Changing a minibinder against a Holdemanella DUF6291 domain-containing protein

The target was a DUF6291 domain-containing protein from Holdemanella.

Target sequence: MVDNSKPKTQKIGMVVYFDWIDTLDSLSDKQSSDLMKHILKYGKSLYEGTEIAPPSDPFVKLAFQTMKGQLDRDYQKWLNKCEQNKRNIMKRYNKDESNFDPLNP

Starting binder sequence: DERKKFARILFRILKRFIKEFAKLFLDDVDDEELEKKIDEVVKKFEEFVDKVQDMEAAEIEYDEDTGTISVYFLRNGDEDFFIVFEVELS

This is the structural model for those sequences.
Amino acid sequence: MVDNSKPKTQKIGMVVYFDWIDTLDSLSDKQSSDLMKHILKYGKSLYEGTEIAPPSDPFVKLAFQTMKGQLDRDYQKWLNKCEQNKRNIMKRYNKDESNFDPLNP
Amino acid sequence: DERKKFARILFRILKRFIKEFAKLFLDDVDDEELEKKIDEVVKKFEEFVDKVQDMEAAEIEYDEDTGTISVYFLRNGDEDFFIVFEVELS
């Protein structure tokens, strides 16, 4: 339930997928750290509606591109949940195909 | 063995993720105090070496109201097991 009625209490979450382990372990310690920071900052930027600069290291940038899709999908799931909660107030018009199906890609 | 090797790499990477997550949301936290708290939690991950093989992801959450970072493991459609790590804001 995401709502602006409260002064601004917000849970922010980030999912770290175990499929990322090989990539993170194959990078240098600095590159891996930079990638982790970017993943987190990008996730936060989606919640805030802001943009962030891409990673400067080309290997970090390439690795992040392989992970971006999962972050974008998780954000879309969050948006769909928020949309459903908003409709509970309006008593729904029972139009599933219009925009209530968060799994219809 | 292979499961222990995977778990060790995973826990090292998760420790780093939790630390970086905390730095992003917690400006005034003593870095060494945070490290100690995370190390204690990561030690408990050893109890989950076998279970972590069945997991797909870990979720790191921050609750601004309580000043708490929580970490729990996810499997098969999102959530079954929880390992809670708490760090208070200052």

All structures here were modeled, and every effect on binding is a prediction, not a measurement.

Candidate 1. The binder received Phe17→Lys and Ala58→Lys. Phe17, on its first helix, had nestled among target Val16, Trp20, Leu24, Met36, Ile39 and Leu40, while Ala58, on its first strand, made a backbone hydrogen bond with target Val16 and touched Phe18. The pair was predicted to be severely damaging and was dropped. No reliable bound structure emerged. Burying charge among nonpolar side chains is costly, a likely explanation, though neither lysine was tested alone.

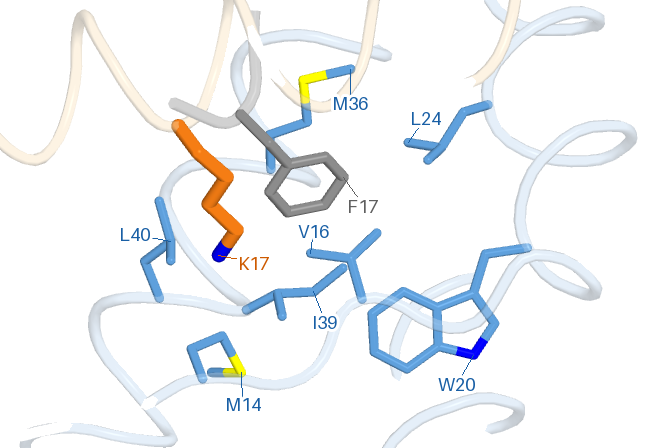
Phe17→Lys amid target Val16, Trp20, Leu24, Met36 and Leu40, with the old side chain gray, the new one orange and target residues blue. Each close-up shows one of several predicted models, with close polar atoms joined by dashes; the text counts only contacts that most of the models share.

Candidate 2. Ala57→Val altered a binder strand residue that lay against target Tyr17, and Glu64→Gln a loop residue that grazed target Lys8 and Gln10. This was a poorer predicted binder than the parent sequence, which was retained. Val57 reached target Val15 as well as Tyr17, Gln64 brushed Gln10 and Ile12, and binder Phe21 picked up target Ile12 and Gly13. These added contacts did not explain the decline.

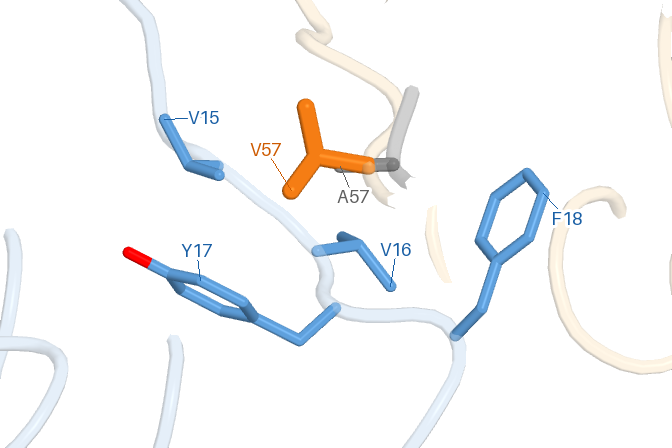
Ala57→Val beside target Val15, Val16, Tyr17 and Phe18.

Candidate 3. Leu10→Tyr and Phe25→His both fell in the binder's first helix, where Leu10 had contacted target Phe18 and Ile21, and Phe25 target Ile12 and Lys44. The changes were computed to be neutral and were not kept. Tyr10 held both of its partners, whereas His25 held only Lys44. With small gains and losses elsewhere, both positions seemed to have some latitude.

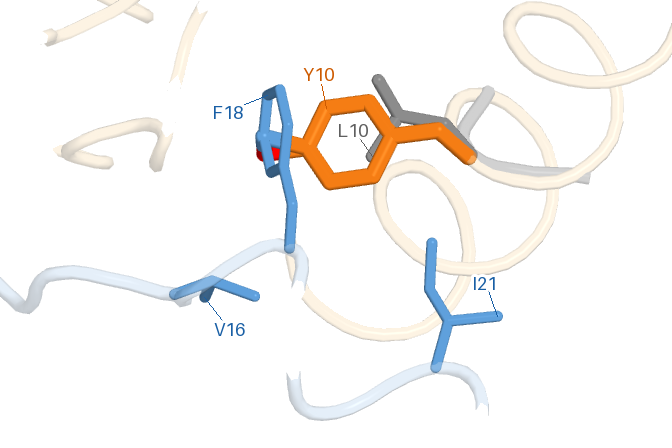
Leu10→Tyr near target Val16, Phe18 and Ile21.

Candidate 4. Next came Glu56→Asp and Asp65→Lys. Binder Glu56 had formed a backbone hydrogen bond with target Phe18, and Asp65, in a loop, had no lasting partner. Expected affinity hardly moved, so the parent sequence stood. Asp56 made the same bond and Lys65 stayed free. A bond between backbones can survive a shorter side chain, which probably explained the tolerance at position 56.

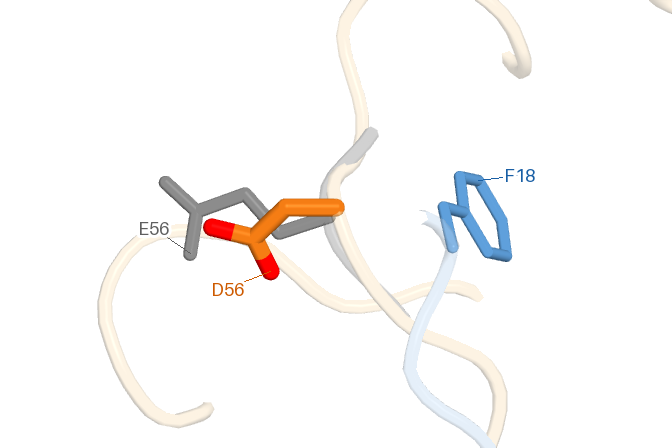
Glu56→Asp next to target Phe18.

Candidate 5. Ile13→Tyr was combined with Glu56→Asp. Ile13, on the binder's first helix, had rested on target Ile21, Leu24 and Met36, and Glu56 had paired with the backbone of target Phe18. The combination was expected to enhance affinity and became the parent sequence. Tyr13 kept the isoleucine's partners and added hydrogen bonds to target Asp25 and the backbone of target Leu24, while Asp56 preserved its pairing. A ring tipped with a hydroxyl plausibly suited this border between nonpolar and polar surface. The neutral result with Asp56 in candidate 4 also pointed toward the tyrosine, although it was never tried alone.

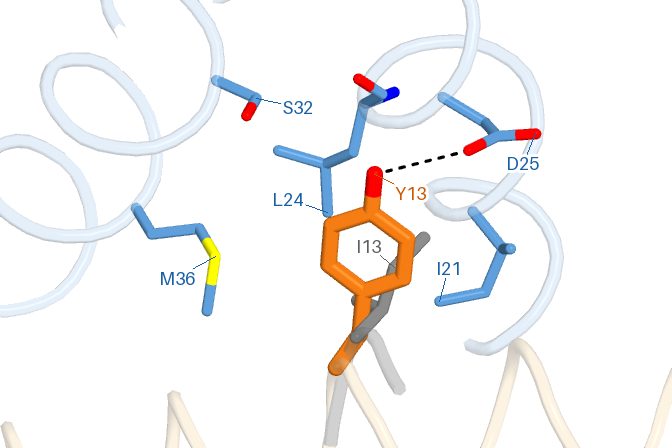
Ile13→Tyr among target Ile21, Leu24, Asp25, Ser32 and Met36.

Candidate 6. The changes were Leu24→Ser and Val52→Thr. The binder's Leu24 had leaned on target Leu40 and Lys41 and made a backbone hydrogen bond to Lys44; Val52, in the second helix, only skimmed target Phe18. The result was computed to be unfavorable and was discarded. Ser24 retained the hydrogen bond but none of the packing, Thr52 had no steady partner, and binder Tyr13 lost its bond to the target backbone. Serine was probably too small and polar to cover this patch, though the threonine may have contributed.

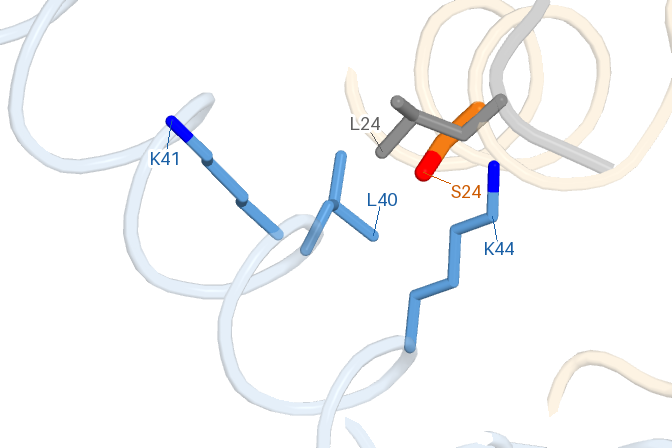
Binder Leu24→Ser facing target Leu40, Lys41 and Lys44.

Candidate 7. Ile60→Lys and Glu61→Ser changed neighbors in the binder's first strand. Ile60 had been hydrogen bonded to target Met14, backbone to backbone, and Glu61 lay over target Gly13. Together they were expected to reduce affinity sharply, and both were rejected. The complex could not be modeled with confidence. A charge in place of isoleucine, or a serine less suited to the strand, may have disrupted the pairing with the target.

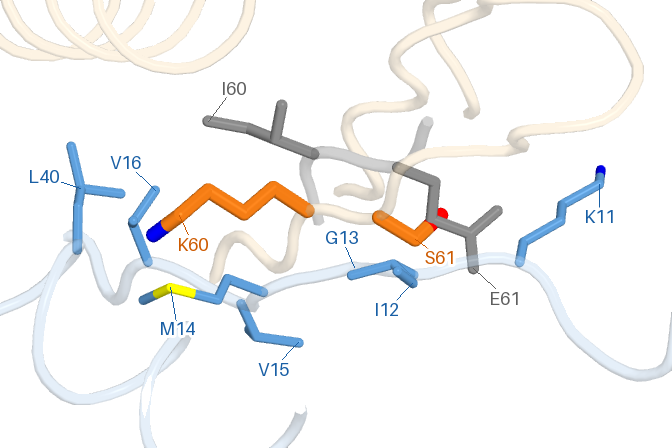
Ile60→Lys and Glu61→Ser along target Lys11 to Val16, with Leu40 also drawn.

Candidate 8. This candidate carried Ile9→Ser and Ala58→Trp. Binder Ile9 had only fleeting contact with target Ile21 and Asp25, while Ala58 bonded to the backbone of target Val16 and touched Phe18. Both were predicted to be tolerated, without benefit, and the parent sequence remained. Ser9 was equally peripheral. Trp58 kept the alanine's contacts and added packing on Val16, but binder Leu14 lost target Phe18 and Tyr13 lost its bond to the target backbone, perhaps offsetting any gain.

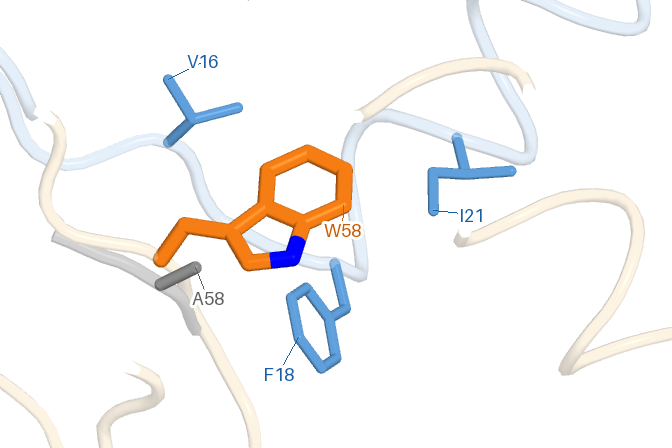
Ala58→Trp beside target Val16, Phe18 and Ile21.

Candidate 9. Two binder loop residues were replaced, through Asp65→Lys and Asp78→Asn. Asp65 had no regular target contact, and Asp78 formed a salt bridge with target Lys77. By the score this candidate was level with the parent sequence, and it was set aside. Lys65 just reached target Gln10, and Asn78 gave up the salt bridge. That bridge apparently mattered little, as is common when water competes for the charges.

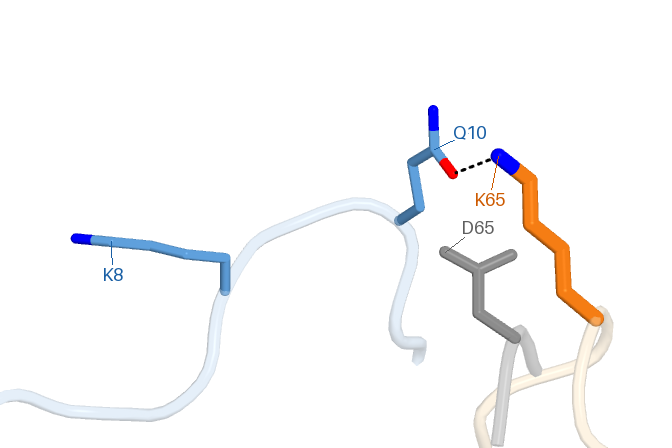
Asp65→Lys near target Lys8 and Gln10.

Candidate 10. Tyr13→Val was paired with Ala57→Leu. Binder Tyr13 had covered target Ile21, Leu24, Asp25 and Met36, with hydrogen bonds to Asp25 and the Leu24 backbone, and Ala57 adjoined target Tyr17. A far poorer predicted binder resulted, and it was abandoned. Val13 reached only Ile21 and Leu24 and made neither bond. Leu57 added target Val15, but binder Leu14 and Ala58 both slipped off target Phe18. Lost coverage at position 13 and crowding at 57 could each have contributed.

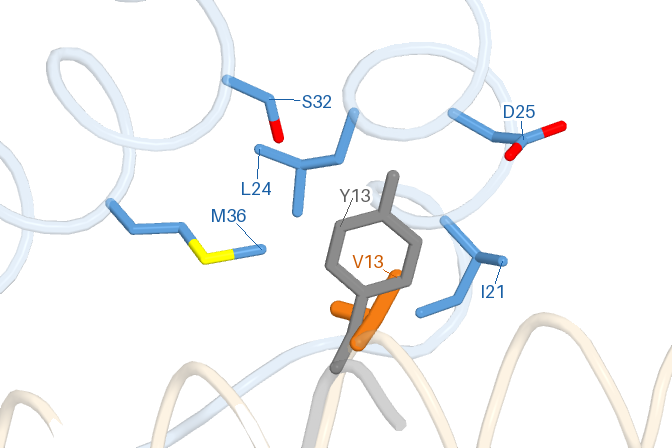
Tyr13→Val among target Ile21, Leu24, Asp25, Ser32 and Met36.

Candidate 11. The binder was given Phe17→Leu and Ala57→Val. Phe17 had filled the hollow lined by target Val16, Trp20, Leu24, Met36, Ile39 and Leu40, and Ala57 sat against target Tyr17. The pair was computed to be strongly unfavorable and went no further. Leu17 touched only Val16, Met36 and Leu40, suggesting that a nonpolar side chain also had to be large enough. Val57 kept Tyr17, but binder Leu14 and Ala58 again lost target Phe18. Since Val57 had also appeared in the unfavorable candidate 2, the leucine could not take all the blame.

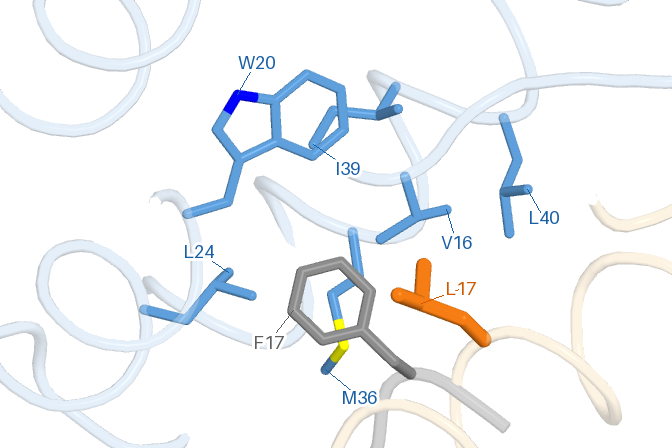
Phe17→Leu amid target Val16, Trp20, Leu24, Met36, Ile39 and Leu40.

Candidate 12. Leu14→Ile and Ala58→Val changed two binder residues that touched target Phe18, one from the helix and one from the strand; Ala58 also bonded to the target Val16 backbone. The predicted effect was negligible, and the parent sequence was unchanged. Ile14 only brushed Phe18, Val58 kept just the backbone bond, and binder Arg12 lost a salt bridge with target Asp25. These contacts seemed dispensable while the strand stayed paired.

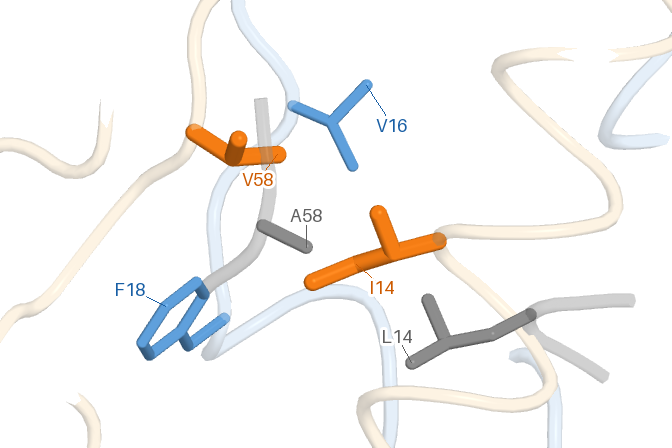
Leu14→Ile and Ala58→Val around target Val16 and Phe18.

Candidate 13. Ile60→Leu and Tyr62→Phe were made in the binder's first strand, at residues that formed backbone hydrogen bonds with target Met14 and Ile12, respectively. They were predicted to be tolerated but no better, and were not adopted. Both bonds persisted. Unlike the changes in candidate 7, these roughly preserved size and added no charge, which likely left the strand undisturbed.

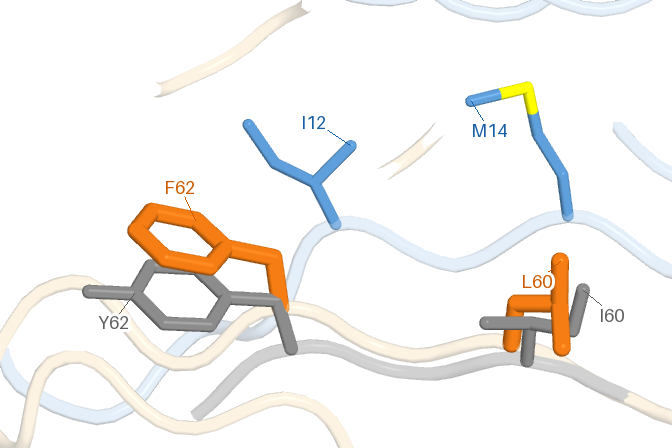
Ile60→Leu and Tyr62→Phe opposite target Ile12 and Met14.

Candidate 14. The same strand received Ala58→Met and Tyr62→Ile. Binder Ala58 had paired with target Val16 and touched Phe18, and Tyr62 had paired with target Ile12. The candidate was neither superior nor inferior by the score, so the parent sequence stayed. Both backbone bonds survived; Met58 lost Phe18, while Ile62 gained packing on Ile12. Again, pairing appeared to matter more than the particular nonpolar side chain.

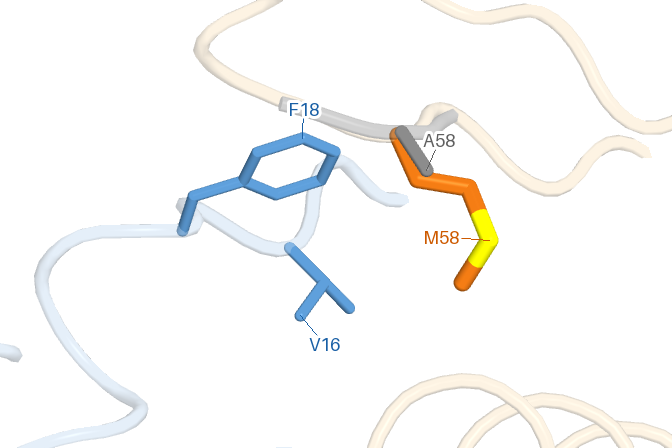
Ala58→Met beside target Val16 and Phe18.

Candidate 15. Glu20→Asn was joined with Ile60→Leu. Glu20, on the binder's first helix, had lain against target Lys37 and Leu40, and Ile60 bonded to the target Met14 backbone. This pair was predicted to be advantageous and became the parent sequence. Asn20 touched only Lys37, and Leu60 kept the backbone bond. Binder Glu61 gained target Lys11, but Tyr13 lost its bond to the target backbone and Phe17 lost Ile39, so the contacts offered no clear explanation. Leu60 had been in the neutral candidate 13, hinting that removing a charge beside target Leu40 helped, but Asn20 was not tested separately.

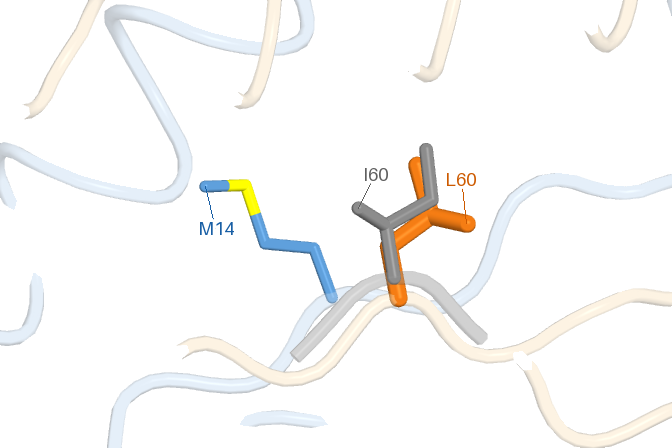
Ile60→Leu next to target Met14.

Candidate 16. The changes were Leu24→Ile and Asp65→Glu. Binder Leu24 had contacted target Leu40, Lys41 and Lys44, with a backbone hydrogen bond to Lys44, and Asp65 touched target Gln10. Computed affinity was essentially the same, and neither change was kept. Ile24 held the bond and packed against Lys37, Leu40 and Lys41, while Glu65 let go of Gln10. Isoleucine presumably supplied the nonpolar bulk that serine had lacked.

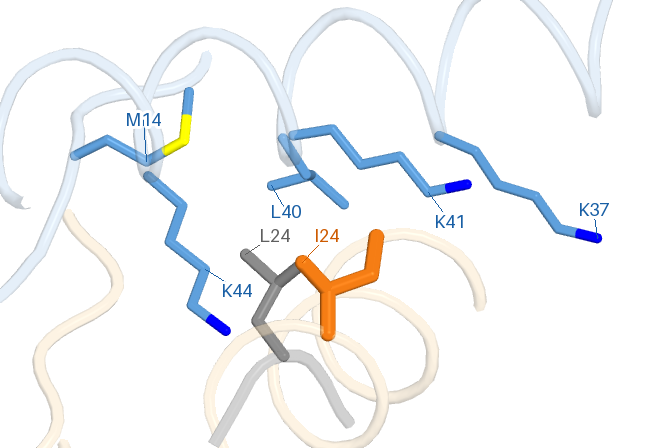
Binder Leu24→Ile facing target Lys37, Leu40, Lys41 and Lys44.

The best predicted binder overall was candidate 15, which differed from the start by Ile13→Tyr, Glu20→Asn, Glu56→Asp and Ile60→Leu and had a confidently modeled interface.

Final binder sequence: DERKKFARILFRYLKRFIKNFAKLFLDDVDDEELEKKIDEVVKKFEEFVDKVQDMDAAELEYDEDTGTISVYFLRNGDEDFFIVFEVELS

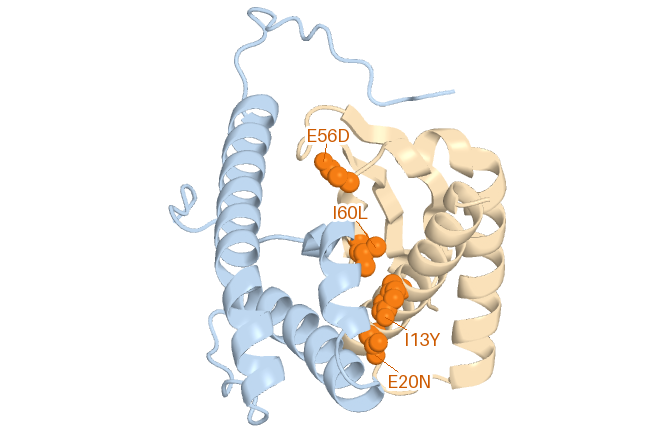
The final complex, with the target pale blue, the binder pale orange and side chains that differ from the start as orange spheres.

Against this target, the predictions favored a helix covering a nonpolar surface together with a strand paired to the target's own. On the binder helix, they favored phenylalanine at 17 to fill the hollow around target Trp20, Met36 and Leu40, tyrosine at 13 to combine packing with a hydrogen bond to target Asp25, and leucine or isoleucine at 24 against target Leu40 and Lys41. Asparagine at 20 belonged to the best design, for uncertain reasons.

On the strand, binder positions 56, 58, 60 and 62 supplied backbone bonds to target Phe18, Val16, Met14 and Ile12. The models accepted either acidic residue at 56, varied nonpolar residues at 58 and 62, and isoleucine or leucine at 60, while loop charges at 65 and 78 seemed unimportant. With the caution that every change was tested in a pair, the predictions argued against shrinking positions 13, 17 or 24, enlarging Ala57, or placing lysine at 17, 58 or 60.